The starting design was a 125-residue nanobody modelled against a mostly helical surface of its target, an HTH hxlR-type domain-containing protein from Bacteroidota.

Target: MSTKIKEHSSNAHNLRVLADHCQVNEVLKSIGPRWKMQILFCISKEVYQFSRLKKVFPSISDQILGKRLCELVKENLTVKNEIPDTVPLQYKYEVTAKGMALLEIVQQLHLWGLKDWNINR

Starting nanobody: EVQLLESGGGEVQPGGSLRLSCAASGFTFEYYVMSWYRQAPGKQREWVSTIGALGLTAYAESVKGRFTISRDNAKNTLYLQMSSLRAEDTAVYYCAKTKGGFFPFGGGSSAFDYWGQGTLVTVKP

Folding the sequences together gives this model.
């Protein structure tokens, strides 16, 4: 799959291609997993170690917490750094500039939902 | 236990100003989205304003430009500065805390798990 989308010959073709490539849906899939944005927020508030996050989220399993932290690192929303002089070696997570920008967007989305108390139909 | 205690209500002339406070305890205040709601006699409870955990604010159209929500995380206190008050602002004002903290998704008053007892604001004719 090495070919770029080239010159389009019709509006129907262009609309079908655009419908197949929705970057907004991929962002929503990335931010939607349970706990993920709440963990990112906690890290931004200096709750940056696995053990501390477990205390904030007592119902999250170690497996799910580990998975969310791994996703945040892979997506460059956090970085994982060694805490020097710890035995055994311990790590802390820090929110990147990308992660902070995402948190601002997520907060706007949250406030939009609260402001617009969309009436159940 | 979670407590929200509103104060600062009272009687005021049209065009006047009041500052409401909500003293919060029993939870990590800075983690939570906080809101003001109001309820006039015989009407449904109405959203007024919300402030996010990172400081972003939102307002109902009826109060935008006249009311300012703020928070002091060091004092665990939520504020509502009201100015240019009108008769239709007469209501009991309630402070509310979101469920789950951080970024709970949900709409309307069902997004909140604790409410204060309310403080009465009366704008005289």
């Amino acid at each position: 799959m090495s070919t770029k989308i080239k010159e389009h010959s019709s509006n129907a073709h262009n609309l079908r291609v655009l419908a197949d490539h929705c970057q907004v849906n991929e962002v929503l899939k990335s931010i939607g997993p349970r706990w993920k944005m709440q963990i990112l927020f906690c890290i931004s508030k200096e709750v940056y170690q696995f053990s501390r996050l477990k205390k904030v989220f007592p119902s999250i399993s170690d497996q799910i917490l580990g998975k969310r932290l791994c996703e945040l690192v892979k997506e460059n929303l956090t970085v994982k750094n060694e805490i020097p002089d710890t035995v055994p070696l311990q790590y802390k997570y820090e929110v990147t500039a990308k992660g902070m920008a995402l948190l601002e967007i997520v907060q706007q989305l949250h406030l939009w939902g609260l402001k617009d108390w969309n009436i159940n139909r | 236990e979670v407590q929200l205690l509103e104060s600062g209500g009272g009687e005021v002339q049209p065009g006047g100003s009041l500052r409401l406070s909500c003293a919060a305890s029993g939870f990590t205040f800075e983690y939570y989205v906080m809101s003001w709601y109001r309820q006039a006699p015989g009407k449904q409870r109405e959203w007024v304003s919300t402030i996010g955990a990172l400081g972003l604010t939102a307002y109902a159209e009826s109060v935008k430009g006249r009311f300012t929500i703020s928070r002091d995380n060091a004092k665990n206190t939520l504020y509502l500065q009201m100015s240019s008050l009108r008769a239709e602002d007469t209501a009991v004002y309630y402070c509310a805390k979101t469920k789950g903290g951080f970024f709970p998704f949900g709409g309307g008053s069902s997004a909140f798990d604790y409410w204060g007892q309310g403080t009465l604001v009366t704008v005289k004719p």

All structures and binding effects here were computed, not measured. Numbering is sequential along each chain rather than by an antibody scheme, and residues are the nanobody's unless marked as the target's.

Y31 in CDR1, A53 and L54 in CDR2, and F102 and F103 in CDR3 clustered around target F41. L54 and L56 made backbone hydrogen bonds to target Q107, while V33, W47, T50, P104 and F112 covered the stretch from target H110 to K115. Each mutant was made from the best design so far, which I call the parent.

First came A53→L/P104→Q, and predicted affinity improved. L53 kept alanine's contact with target F41 and added a backbone hydrogen bond to target Q107. Q104 exchanged proline's packing against target H110 for a backbone hydrogen bond. Y31 shifted from target K45 to V56, and W47 and F112 lost their contacts. The new bonds may have outweighed those losses, and both replacements were kept.

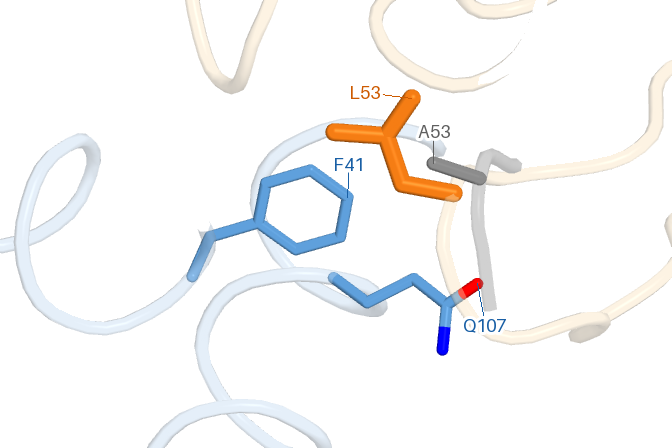
A53→L beside target F41 and Q107, with the old side chain gray, the new one orange and target residues blue. Throughout, dashed lines are the polar contacts of just the one model drawn; the text follows the consensus of the predictions, so the two can differ.

Mutant L54→H/G55→E had greatly diminished predicted binding. In the parent, L54 lay against target F41, L103, E104 and Q107, and both positions made backbone hydrogen bonds to that glutamine. The mutant could not be placed reliably. Plausibly, histidine suited the leucine's partly greasy site poorly, or glutamate strained the loop.

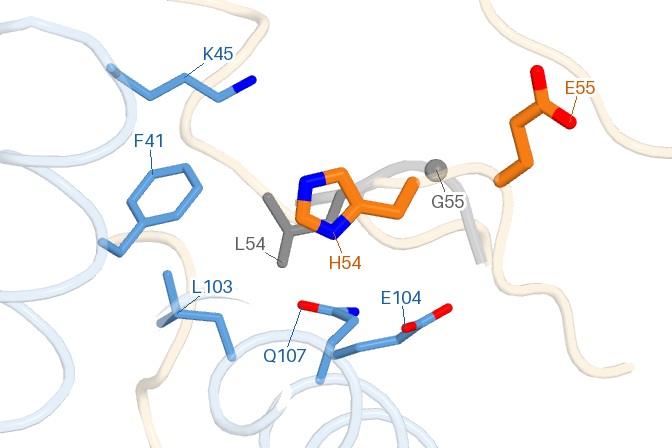
L54→H/G55→E with target F41, K45, L103, E104 and Q107.

Y31→N/F105→S was a large loss for computed binding. Y31 had touched target F41 and V56, and F105, in CDR3, target L109 and H110. No dependable pose emerged. Trading both rings for small polar groups probably removed useful packing, though their shares could not be separated.

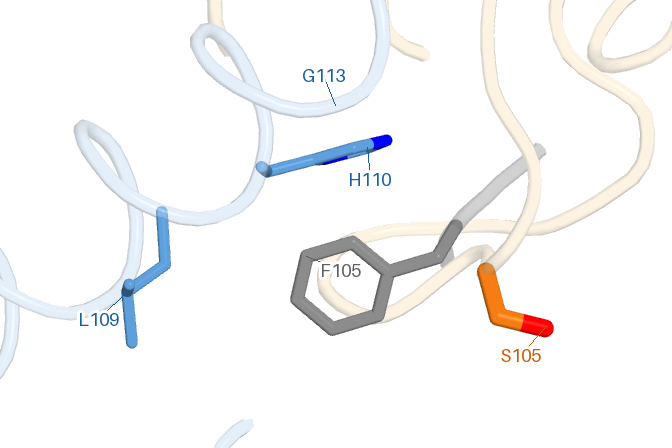
F105→S with target L109, H110 and G113.

Against the parent, G101→R/G107→Y was predicted to bind more strongly. G101 had no consistent partner, whereas R101 leaned on target V56 and hydrogen-bonded to its backbone, a natural role for a long side chain with a polar tip. Y107 found no lasting contact where glycine had grazed target G113 and L114, and framework W47 regained target K115. The contacts pointed to the arginine, but both CDR3 replacements went forward.

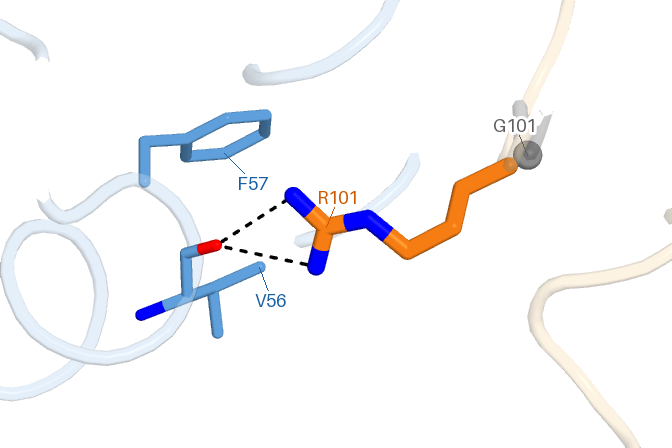
G101→R with target V56 and F57.

I'd call Y31→I/G52→Y a heavy loser for predicted binding. Y31 had rested on target V56, and G52 had only skimmed target Q107 and L111. With no trustworthy pose for the mutant, I could only suspect that tyrosine crowded CDR2 or that isoleucine was a poor substitute for the ring.

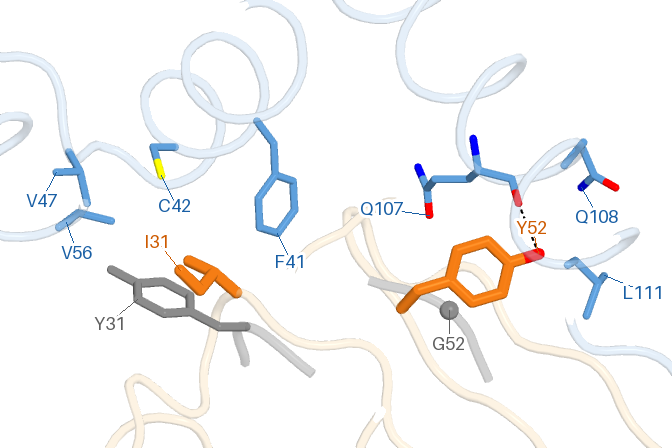
Y31→I/G52→Y with target residues including F41, V56, Q107 and L111.

Next came Y31→W/F102→W, and predicted affinity worsened sharply. W102 touched the same residues as F102, namely target Q38, F41, C42, V56 and F57. However, W31 lost tyrosine's hold on target V56, and R101 stopped packing there too. That may explain the drop, although the larger ring at 102 could also have fitted less well.

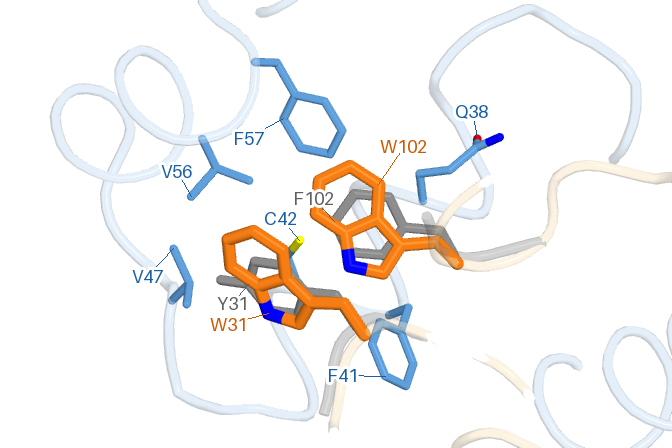
Y31→W/F102→W with target Q38, F41, C42, V47, V56 and F57.

Mutant R101→L/Y107→G showed much diminished binding in the model. Leucine, whose side chain cannot hydrogen-bond, settled on target F57 instead of V56, while G107 merely brushed target G113. F102 also lost target V56, and G55 its bond to target Q107. I suspected that the arginine had helped seat the loop.

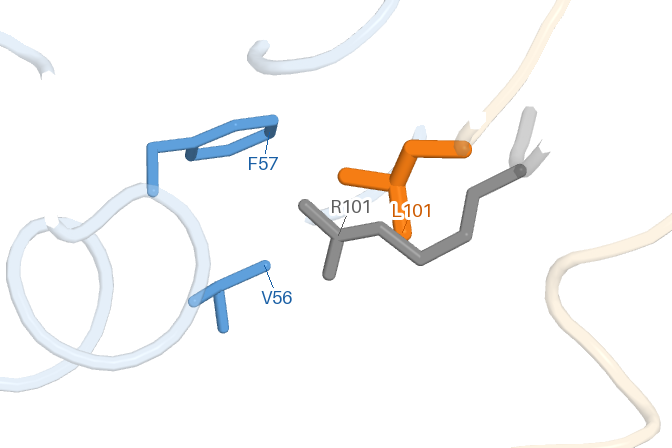
R101→L with target V56 and F57.

R101→V/F105→T was a major predicted loss, with no reliable bound arrangement. The parent used R101 against target V56 and F105 against target L109, H110 and G113. Short, beta-branched side chains probably lacked the reach for these jobs, and may also have reshaped CDR3.

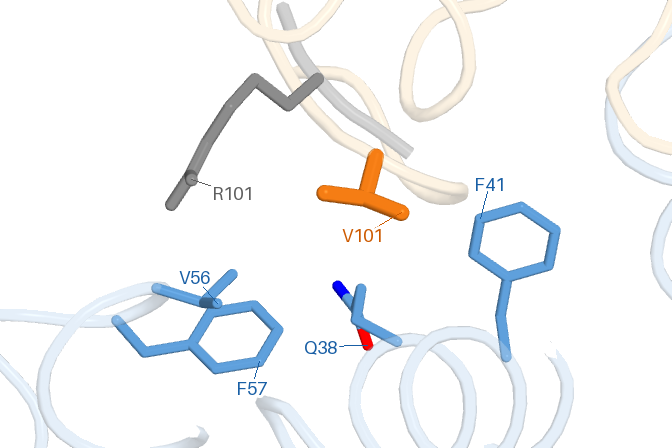
R101→V with target Q38, F41, V56 and F57.

Compared with the parent, T57→Y/F105→R was computed to bind far more weakly. Position 57 in CDR2 only grazed target L111 either way. R105 gave up phenylalanine's packing on target L109, H110 and G113, and L56 lost its bond to target Q107. A flexible, charged chain seemed a poor stand-in for a ring lying against a helix.

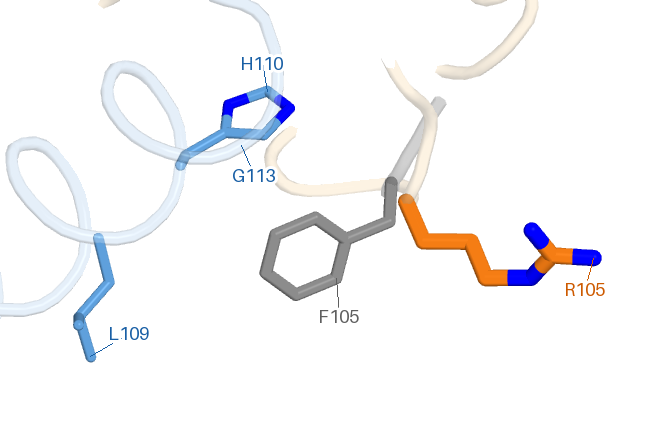
F105→R with target L109, H110 and G113.

I'd rate G55→Q/F103→G a big loser for modelled binding. F103 had spanned target M37, F41, L103, V106, Q107 and H110, whereas glycine offered only a backbone hydrogen bond to target H110. Positions 54, 55 and 56 all lost their backbone bonds to target Q107. Either the vacated hydrophobic site or the disturbed CDR2 could have been costly.

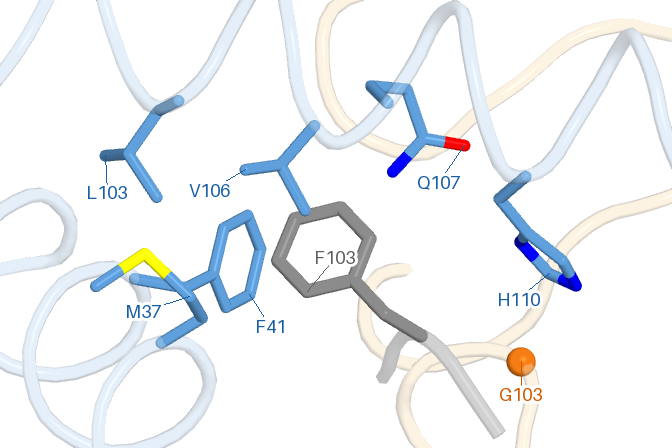
F103→G with target M37, F41, L103, V106, Q107 and H110.

With R101→K/F102→N, predicted affinity fell steeply. Lysine preserved the hydrogen bond to the backbone of target V56 but not the packing. N102 still met target Q38 and F41 but no longer reached target C42, V56 or F57. Apparently the hydrogen bond was not enough without nonpolar coverage of this patch.

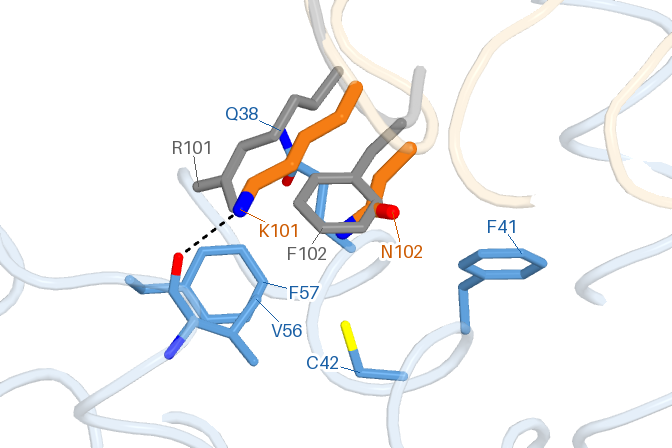
R101→K/F102→N with target Q38, F41, C42, V56 and F57.

Mutant G100→P/Y107→G had severely diminished predicted binding and no convincing pose. Neither position had held the target steadily in the parent, so contacts did not explain this one. Proline may have blocked a backbone shape that CDR3 needed.

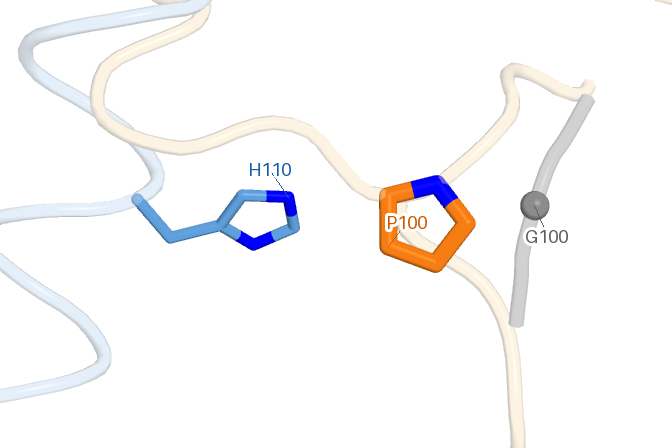
G100→P near target H110, with the mutant laid onto the parent's pose.

R101→L/Y107→M was a large loss for expected binding. Leucine again swapped target V56 for F57, and methionine made only glancing contact with target G113 and W117. F102 gained target V106 but left target C42, V56 and F57. Since both L101 mutants drew F102 off target V56, a positioning role for the arginine looked more likely.

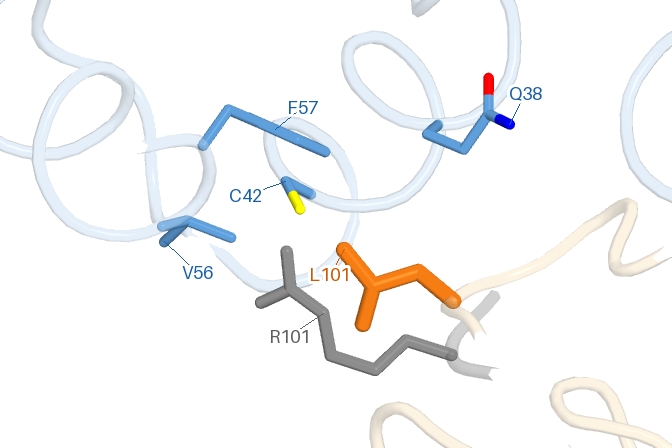
R101→L with target Q38, C42, V56 and F57.

Set against the parent, L53→Y/F102→T was predicted to be much weaker, and its placement was uncertain. L53 and F102 had both pressed on target F41. Threonine could hardly have covered the phenylalanine's broad patch, and tyrosine may have been too bulky at 53.

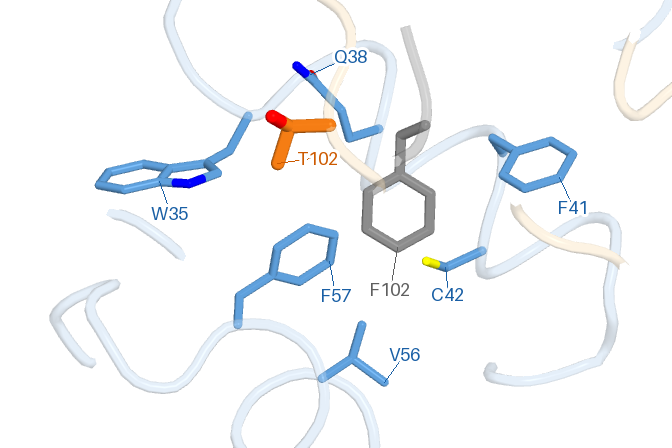
F102→T with target W35, Q38, F41, C42, V56 and F57.

I'd call L54→I/F103→Y a loser by a wide predicted margin. L54 and F103 had shared target F41, L103 and Q107, and even these conservative replacements left no credible pose. I inferred a snug site with little tolerance for a shifted branch, an added hydroxyl, or the combination.

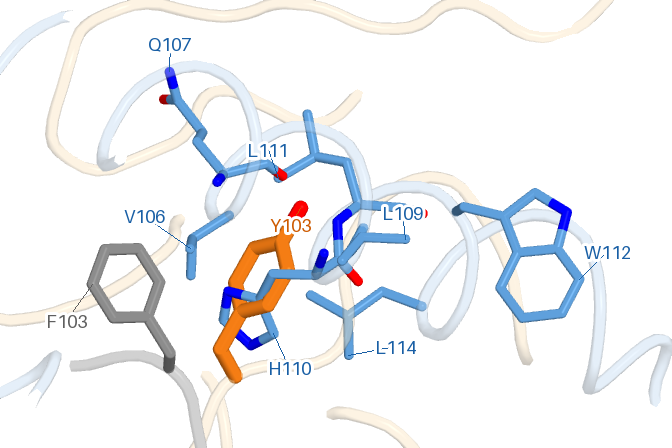
F103→Y laid onto the parent's pose, with target residues including V106, Q107, H110 and L111.

Then came A58→D/Y107→G, and predicted affinity improved. A58 in CDR2 had scarcely reached target L111, whereas D58 formed a salt bridge with target K115. Position 107 went from a tyrosine with no regular partner back to a glycine skimming target G113. The charge pair seemed the likelier cause, though it was not tested alone, and this mutant became the parent.

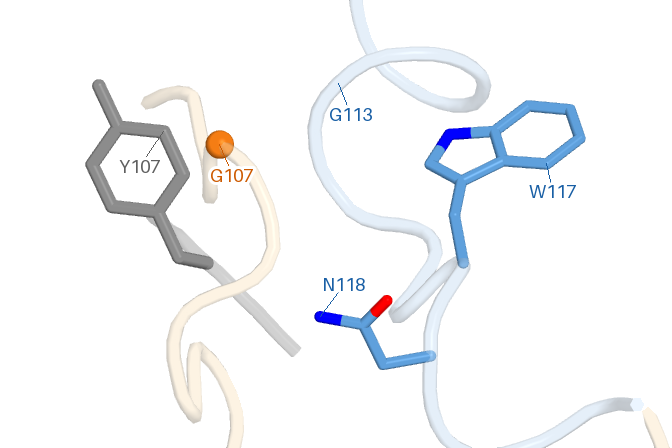
Y107→G with target G113, W117 and N118.

Mutant E30→W/F103→L had greatly reduced computed binding. In CDR1, W30 packed against target F41, K45 and V47, where glutamate had made little contact. But of the phenylalanine's partners, leucine kept only target V106. F102 shifted toward target M37 and V106, away from target C42 and V56, and R101 lost its hydrogen bond. The extra CDR1 packing apparently could not offset an underfilled site at 103.

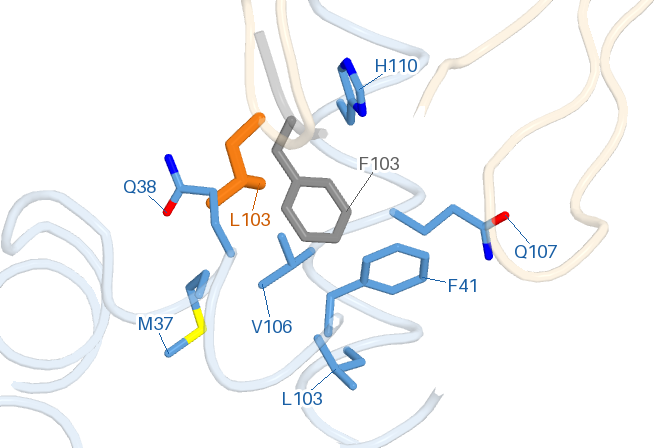
F103→L with target M37, Q38, F41, L103, V106, Q107 and H110.

The best design overall was A53→L/A58→D/G101→R/P104→Q, with position 107 back at glycine. It was predicted to bind far better than the start, with a confidently modelled interface.

Final nanobody: EVQLLESGGGEVQPGGSLRLSCAASGFTFEYYVMSWYRQAPGKQREWVSTIGLLGLTDYAESVKGRFTISRDNAKNTLYLQMSSLRAEDTAVYYCAKTKGRFFQFGGGSSAFDYWGQGTLVTVKP

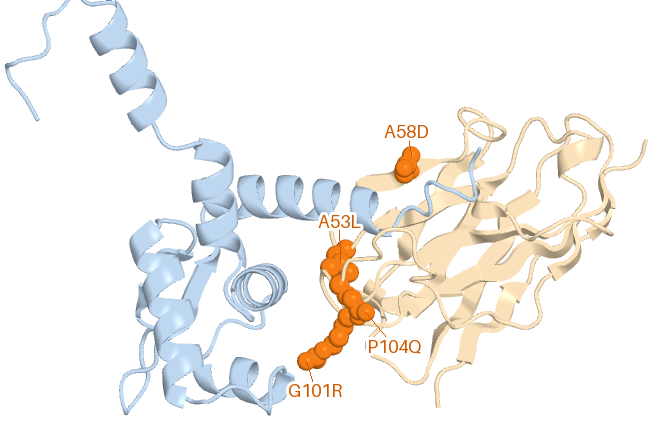
The whole final complex, with the target pale blue, the nanobody pale orange and side chains that differ from the start as orange spheres.

What the predictions favored was close hydrophobic packing around target F41, from leucines at 53 and 54 and phenylalanines at 102 and 103. Beside it, they favored a CDR2 backbone bonded to target Q107 along positions 53 to 56, with glycine at 55. The preferred polar residues each had a specific partner: R101 with the backbone of target V56, Q104 through a backbone bond with target H110, and D58 with target K115.

Because replacements came in pairs, the warnings are less certain for any single position. The predictions went against mutants that resized or added polarity to the rings at 102 and 103, replaced Y31, L54, R101 or F105, or gave up the glycines at 52, 55 or 100.